The target is an AsnC family transcriptional regulator from Chloroflexota, or possibly one domain of it.

Target sequence (residues named without a prefix): MSVKAFILITTKVGKSREVLSRLSEIDSIEAVDSVLGPYDIIAIARANDVNSIGDLVPSMIHPIDGVDRTTTCLSVQKD

Starting antibody Fv (heavy chain H: and light chain L:, each numbered sequentially): VH: EVQLVQSGAEVKKPGASVKVSCKASGYTFTSFFLYWVRQAPGQGLEWIGEILPYSGKTNFNEKFKSRATLTVDTSTSTAYLELSSLRSEDTAVYYCARFGKKFYWGQGTLVTVSS VL: DIQMTQSPSSLSASVGDRVTITCKASQNIYRPLAWFQQKPGKAPKGLIYSASTLESGVPSRFSGSGSGTDFTLTISSLQPEDFATYYCQQGLTLPLTFGQGTKVEIK

Folding the sequences together gives this model.
């Protein structure tokens, strides 16, 4: 796995627990945390290439009931 | 060593109800959706619904929504499926499962509905 | 509801054969597609998720491909323990739905 991203997620009111549980089912999501601040959840994703990260969001994250907005931040730090 | 252990086989008459249990171990029971799936003899797999034990949130296949009840007892890490108004076509093996990066299935519970 | 259609419904093959099973979704499901193996009298066993990711412990002769509506499970060299029924399952939207199954039998 060569590409890492931080996916910053806001959820609909009362839905953060369900979204967190759904995210934990996804293969390319290494870690998920509930956070305080302008976002509700931060997920760490890893995939073989940038296109796979780009496909993850519309194909597996946005369909989750309760996801409001996402922002994807690609890591530029070497692993 | 995630395990889902289900209750034993049941024989019921049409119109009765059945309650199948699924005891979970080896993971944080409250943090993952638990799924219920059935399989009629010689047939494919059919999703009944799901429950998140943390909140009790459920989602159902509309086919079963009026007759199925999903509950949990978090003190015993046990989930329950209750299906009412049984018909002969409800004869099936009922499975609990946890989906995700790895799939865990209970051993199945045969429910036979016959007059 | 999203219908999942498998082809073929059954096939006969010999040990060592390359086997290909297809699964077609009634609408675009992107990538949340799983493959399960089931032997008579047993619960299903997961093989592949997210269309192409092998579950840990699954032999490398199994592979999955596809996205959108057309998906494929391939067994590169069939082994005696692979005679079973195979199901695809979409995980995009509720209700979760399965293909009707493909029975792989010994020739």

The structures and every effect on binding described here are a prediction model's presumably reasonable guesses, and none has been measured.

Round 1 changes H:Lys57 to Gln, L:Pro32 to Tyr and L:Leu94 to Pro, and the result is a better predicted binder than the start. In CDR-H2, Gln57 still lies against the target's Glu18 but no longer holds a positive charge near Lys15. In CDR-L1, Tyr32 keeps the proline's packing on Met60 and adds a hydrogen bond to that residue's backbone, while L:Tyr30 gains contact with Pro63 and L:Arg31 with Met60. Position L:94 only grazes Arg22 either way. Relieved repulsion and the new hydrogen bond are both plausible causes, but this round cannot separate them. All three edits go into the template, the best design so far.

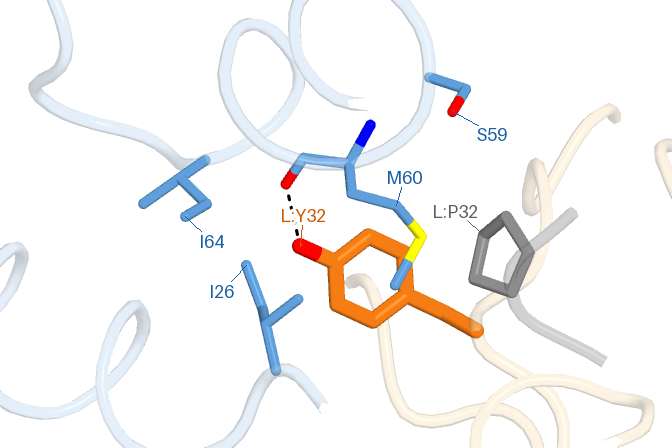
L:Pro32 to Tyr near Ser59 and Met60, with the old side chain in gray, the new one in orange and target residues in blue. Throughout, dashed lines are the polar contacts of just the one model drawn; only those that persist from model to model count as bonds in the text.

Round 2 combines H:Ser55 to Lys, H:Lys101 to Arg and L:Leu92 to Met, which is predicted to be very harmful. The model can no longer place the antibody with confidence, so there are no new contacts to read. In the template, H:Lys101 of CDR-H3 lies along Glu25, Ile26 and Asp27 and hydrogen bonds to the backbone of Ile26 and Ile29. Arginine's broad, flat end may not fit there. But L:Leu92 also packs on Pro63, and H:Ser55, which has no steady contact, acquires a charge, so the blame is uncertain. The template stays.

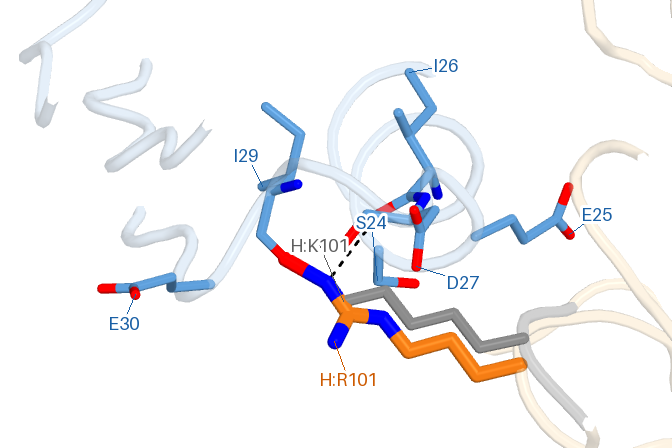
H:Lys101 to Arg beside Glu25, Ile26, Asp27 and Ile29.

Round 3 takes H:Lys102 to Glu, L:Arg31 to Lys and L:Tyr32 back to Pro. This is a far poorer predicted binder, with no reliable pose. H:Lys102 has no steady partner on the target, whereas both light-chain residues rest on Met60, and proline cannot supply the tyrosine's hydrogen bond. The starting design did dock with that proline, so the other edits may well contribute.

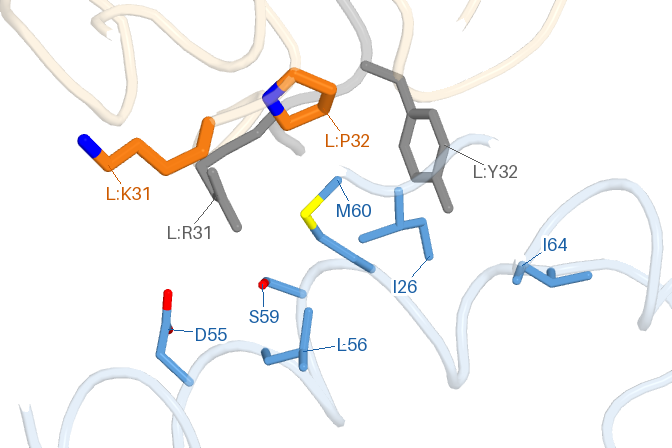
L:Tyr32 to Pro and L:Arg31 to Lys, with Asp55, Ser59 and Met60.

In round 4, H:Phe33 to Met, L:Tyr30 to Val and L:Thr53 to His are together predicted to do great harm, and the docking becomes uncertain. Each replaces a residue that touches the target. H:Phe33 covers Ser21 and Arg22 on a helix, L:Tyr30 covers Ser59 and Pro63, and L:Thr53 hydrogen bonds to Asp27. Losing the rings is a reasonable suspect, though no single edit can be blamed from this result.

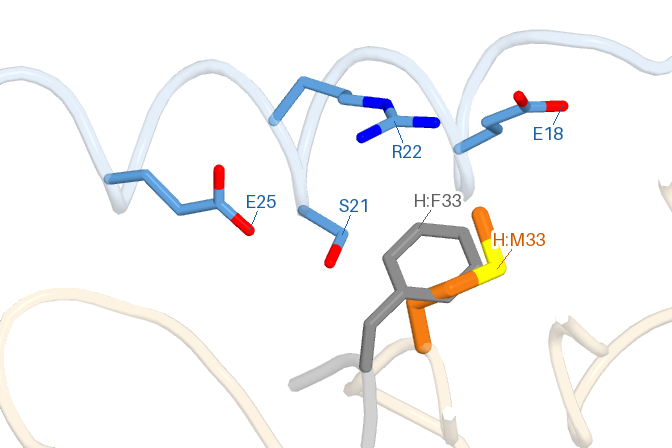
H:Phe33 to Met facing Ser21 and Arg22.

Round 5 tries H:Phe32 to Leu, H:Gly100 to Tyr and L:Tyr30 to Val. Predicted binding is much poorer, and no dependable complex emerges. The original heavy-chain residues only brush Ser24 and Glu25, respectively, although a tyrosine could crowd a space that glycine leaves open. The valine edit, shared with round 4, again takes the ring off Ser59 and Pro63.

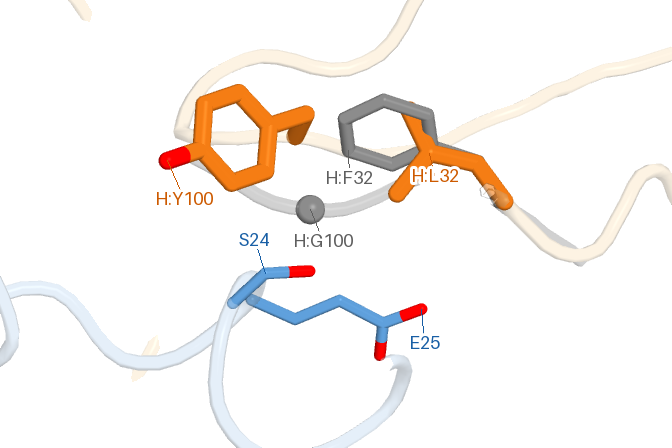
H:Gly100 to Tyr and H:Phe32 to Leu near Ser24 and Glu25, with the variant laid onto the template's pose.

Round 6 brings H:Tyr35 to Ile, H:Tyr54 to Phe and L:Leu92 to Tyr, and gives a much poorer predicted binder that the model cannot settle on the target. In the template, H:Tyr35 hydrogen bonds to Arg22 and Glu25, and H:Tyr54 both packs and hydrogen bonds with Arg17. Neither replacement has a hydroxyl, and the residue against Pro63 grows bulkier as well. Any of these could matter.

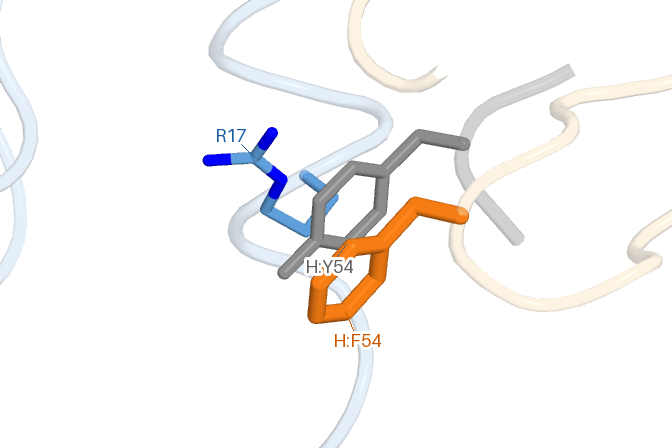
H:Tyr54 to Phe next to Arg17.

Round 7 tests L:Tyr30 to Val alone, and it is predicted to be severely harmful. The pose is lost with this edit by itself, which is enough to account for rounds 4 and 5 and leaves their other edits unjudged. A short, branched valine probably cannot span Ser59 and Pro63 as the ring does.

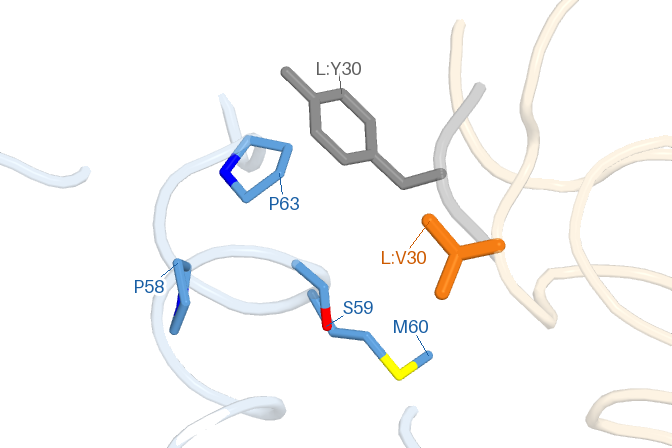
L:Tyr30 to Val with Pro58, Ser59, Met60 and Pro63.

With L:Tyr30 to Leu, round 8 yields a far poorer predicted binder. Leucine reaches further than valine, yet the placement is just as unresolved. Hydrophobic character alone does not seem to replace the tyrosine's packing.

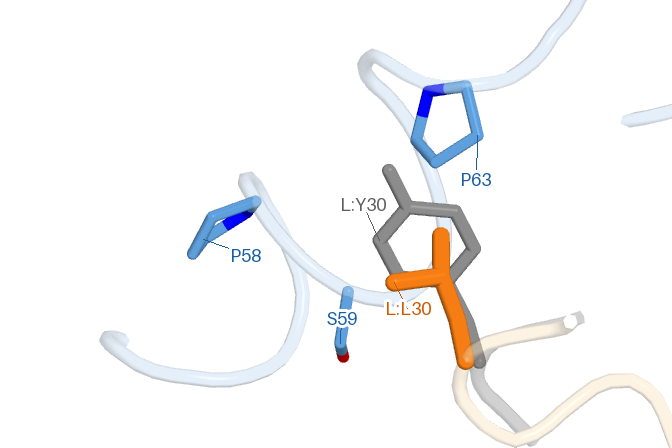
L:Tyr30 to Leu beside Pro58, Ser59 and Pro63.

Round 9 changes L:Tyr30 to Glu, predicted to be very harmful, again without a trustworthy pose. A flexible, charged side chain does no better than the aliphatic ones. All three lack a broad aromatic face, which commonly packs well against proline, and that is the simplest inference. The template remains the round 1 design.

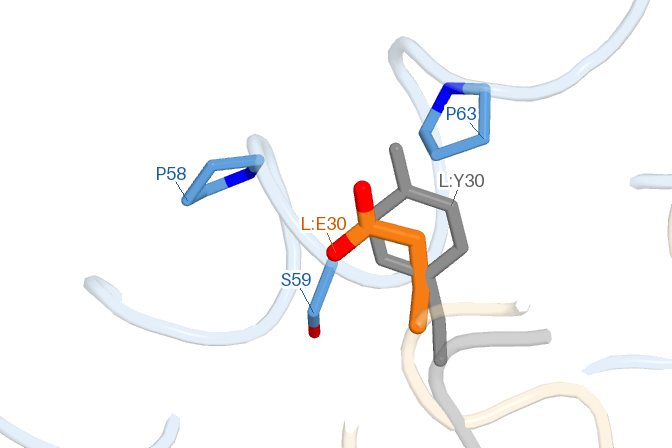
L:Tyr30 to Glu beside Pro58, Ser59 and Pro63.

Round 10 reverses a charge in CDR-H2, H:Glu50 to Arg, and the edit is predicted to be helpful. The glutamate formed a salt bridge with Arg22. The arginine pairs instead with Glu18, one helical turn away, despite sitting near Arg22's like charge. Arg22 loses its hydrogen bond to H:Tyr35 and finds one with the backbone of L:Gly91. Further off, H:Phe32 settles on Ser24 and L:Ser50 hydrogen bonds to Asp27. The gain may come from this wider rearrangement as much as from the new salt bridge. The variant becomes the template.

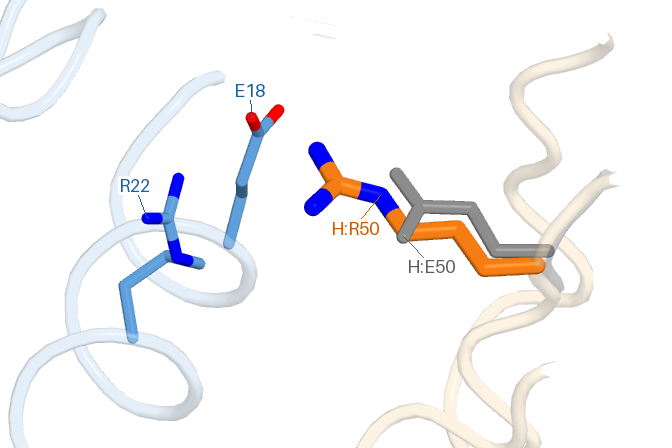
H:Glu50 to Arg with Glu18 and Arg22.

Round 11 changes L:Tyr32 to Leu and produces a much poorer predicted binder, with no credible docking. Leucine could in principle pack against Met60, but its side chain cannot hydrogen bond to the backbone there. The template appears to depend on that bond, the ring's shape, or both.

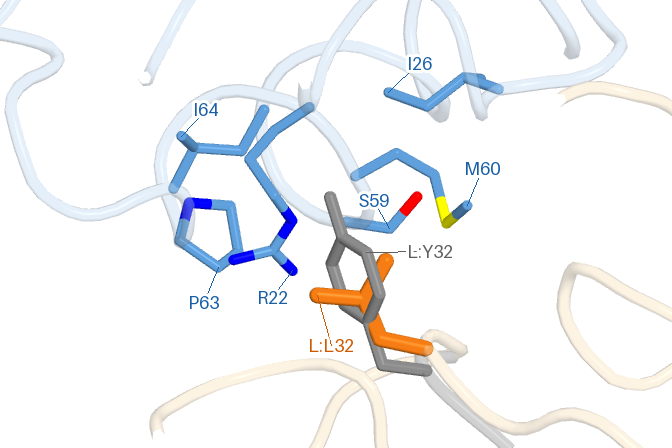
L:Tyr32 to Leu among Ile26, Ser59, Met60 and Pro63.

Round 12 joins H:Arg50 to His, H:Phe99 to Ile and L:Thr53 to Pro, a set predicted to be harmful. The histidine has no steady target contact, so the Glu18 salt bridge is gone. The proline gives up the threonine's packing and hydrogen bond with Asp27, and L:Ser50 lets go of Asp27 too. Position H:99 barely reaches Glu25 before or after. H:Lys101 gains contact with Glu25, but apparently too little to offset the losses, and the set is dropped.

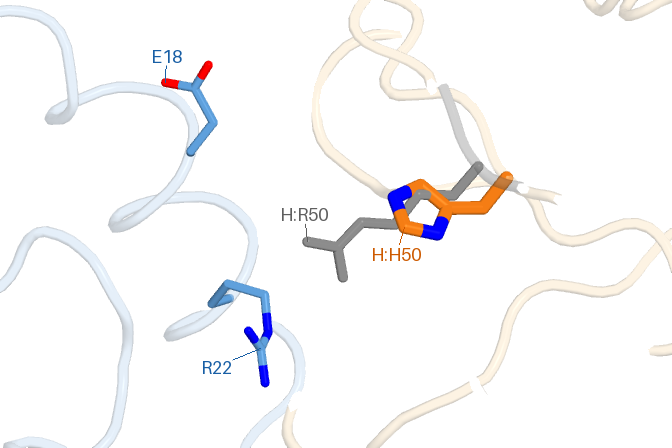
H:Arg50 to His with Glu18 and Arg22.

In round 13, L:Arg31 to Ile is predicted to be strongly harmful. In the current template this arginine forms a salt bridge with Asp55, hydrogen bonds to Ser59 and packs on Met60. Isoleucine keeps only the Met60 contact. H:Phe32 also leaves Ser24, and Asp27 trades its hydrogen bonds with L:Ser50 and L:Thr53 for one with L:Tyr49. With so much shifting, the lost charge need not be the cause.

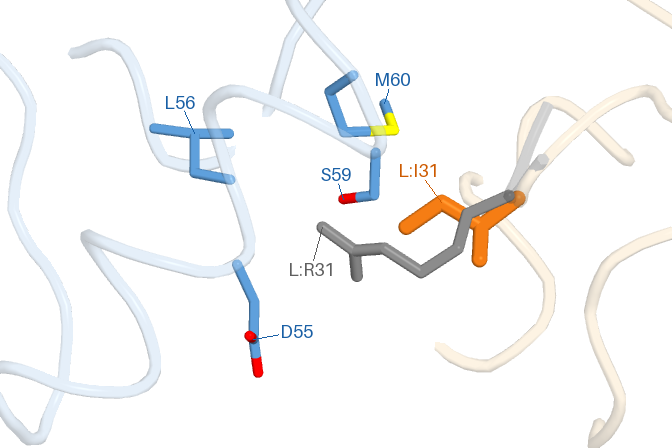
L:Arg31 to Ile facing Asp55, Leu56, Ser59 and Met60.

Round 14, L:Tyr32 to Thr, gives a far poorer predicted binder whose position on the target is unclear. Threonine has a hydroxyl but is probably too short to carry it to the Met60 backbone. Taken with round 11, this suggests that the site needs tyrosine's combination of reach, flat surface and polar tip.

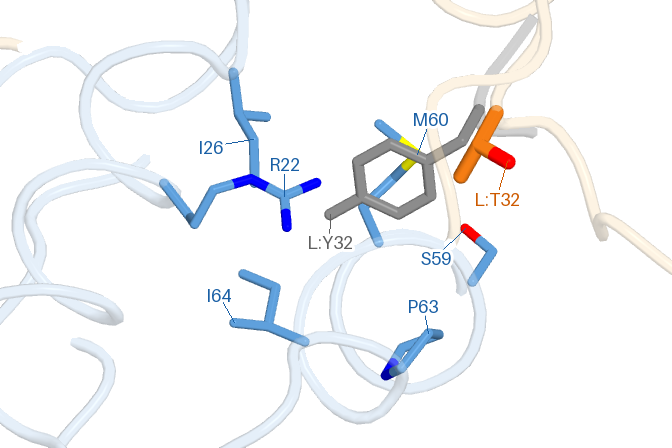
L:Tyr32 to Thr near Ser59, Met60 and Pro63, with the variant laid onto the template's pose.

Round 15 changes L:Arg31 to Leu, which is predicted to be harmless, though no improvement. Leucine loses the same salt bridge and hydrogen bond as isoleucine and causes the same exchange at Asp27, but it packs on Ser59 as well as Met60, and H:Phe32 stays on Ser24. The salt bridge therefore looks dispensable. Shape may matter more, since isoleucine branches right next to the backbone while leucine and arginine do not. The template keeps its arginine.

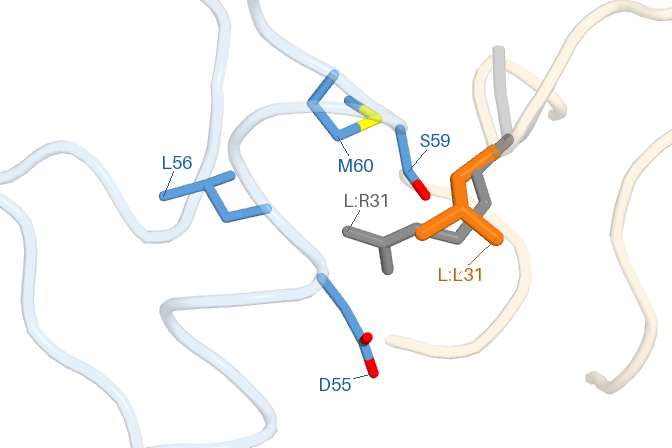
L:Arg31 to Leu facing Asp55, Leu56, Ser59 and Met60.

Round 16 changes H:Ser55 to Asp, and a better predicted binder results. The serine had no steady contact, and the aspartate only just reaches Arg17. Meanwhile H:Gln57 comes away from Glu18 and L:Thr53 loses its hydrogen bond to Asp27, so the contacts do not explain the gain. Longer-range attraction between the aspartate and Arg17 is one possibility. The edit is carried into the template.

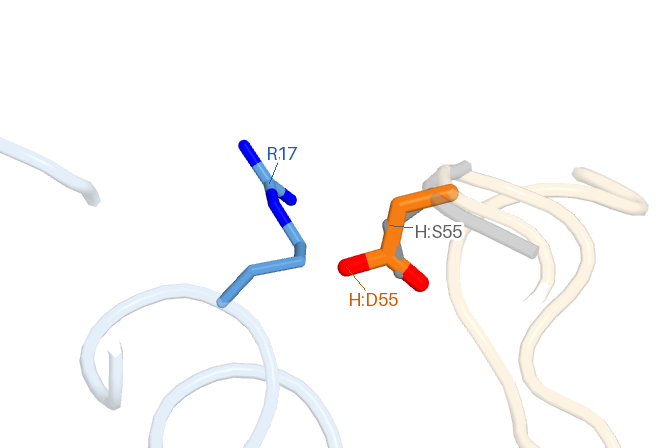
H:Ser55 to Asp near Arg17.

In round 17, H:Phe99 to His makes for a poorer predicted binder. Where the phenylalanine hardly touched Glu25, the histidine packs and hydrogen bonds with it, and H:Lys101 adds contacts with Glu25 and the Ile26 backbone. However, H:Tyr35 loses its own hydrogen bond to Glu25, and H:Phe32 leaves Ser24. The histidine seems to displace an existing partner of Glu25, with no net benefit, and it is not kept.

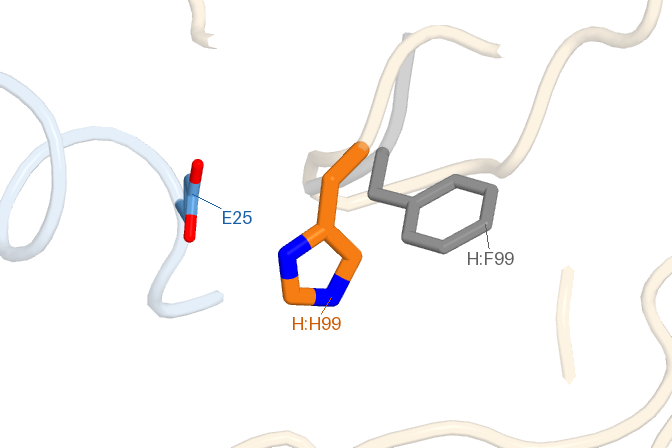
H:Phe99 to His next to Glu25.

The best design is the round 16 template, a far better predicted binder than the start, with a confidently modelled interface. It carries H:Glu50 to Arg, H:Ser55 to Asp, H:Lys57 to Gln, L:Pro32 to Tyr and L:Leu94 to Pro.

Final sequence: VH: EVQLVQSGAEVKKPGASVKVSCKASGYTFTSFFLYWVRQAPGQGLEWIGRILPYDGQTNFNEKFKSRATLTVDTSTSTAYLELSSLRSEDTAVYYCARFGKKFYWGQGTLVTVSS VL: DIQMTQSPSSLSASVGDRVTITCKASQNIYRYLAWFQQKPGKAPKGLIYSASTLESGVPSRFSGSGSGTDFTLTISSLQPEDFATYYCQQGLTPPLTFGQGTKVEIK

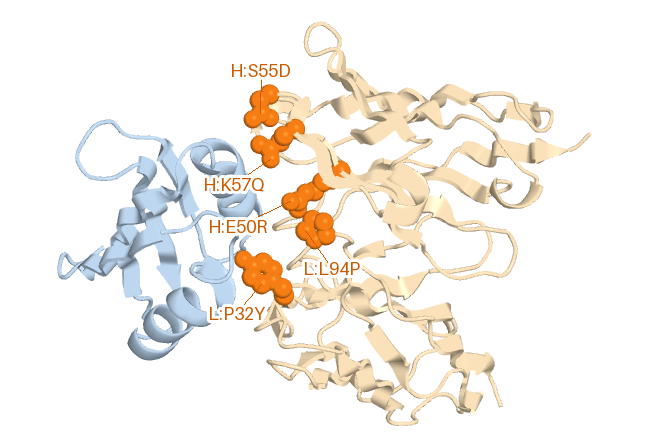
The whole final complex, with the target in pale blue, the binder in pale orange and the side chains that differ from the start as orange spheres.

Against this target, the predictions most clearly favor a pair of tyrosines in CDR-L1: L:Tyr30 over Ser59 and Pro63, and L:Tyr32 packed on Met60 and hydrogen bonded to its backbone. Between them, L:31 accepts arginine or leucine, both of which lie on Ser59 and Met60. Along the helix from Arg17 to Glu25, they favor arginine at H:50 to pair with Glu18 and aspartate at H:55 near Arg17.

The rest of the modelled interface was never varied one residue at a time, so its requirements are less certain. H:Phe32, H:Phe33, H:Leu52 and H:Tyr54 supply aromatic and hydrophobic packing on that helix, and H:Tyr35 offers a hydroxyl to Glu25. H:Lys101 reaches the backbone of the loop at Ile29, L:Tyr49 and L:Thr53 meet Asp27, and the backbone of L:Gly91 and L:Leu92 holds Arg22.

The predictions argue against smaller, non-aromatic side chains at L:30 and L:32, isoleucine at L:31, and histidine at H:99, where a new hydrogen bond comes at the expense of an established one.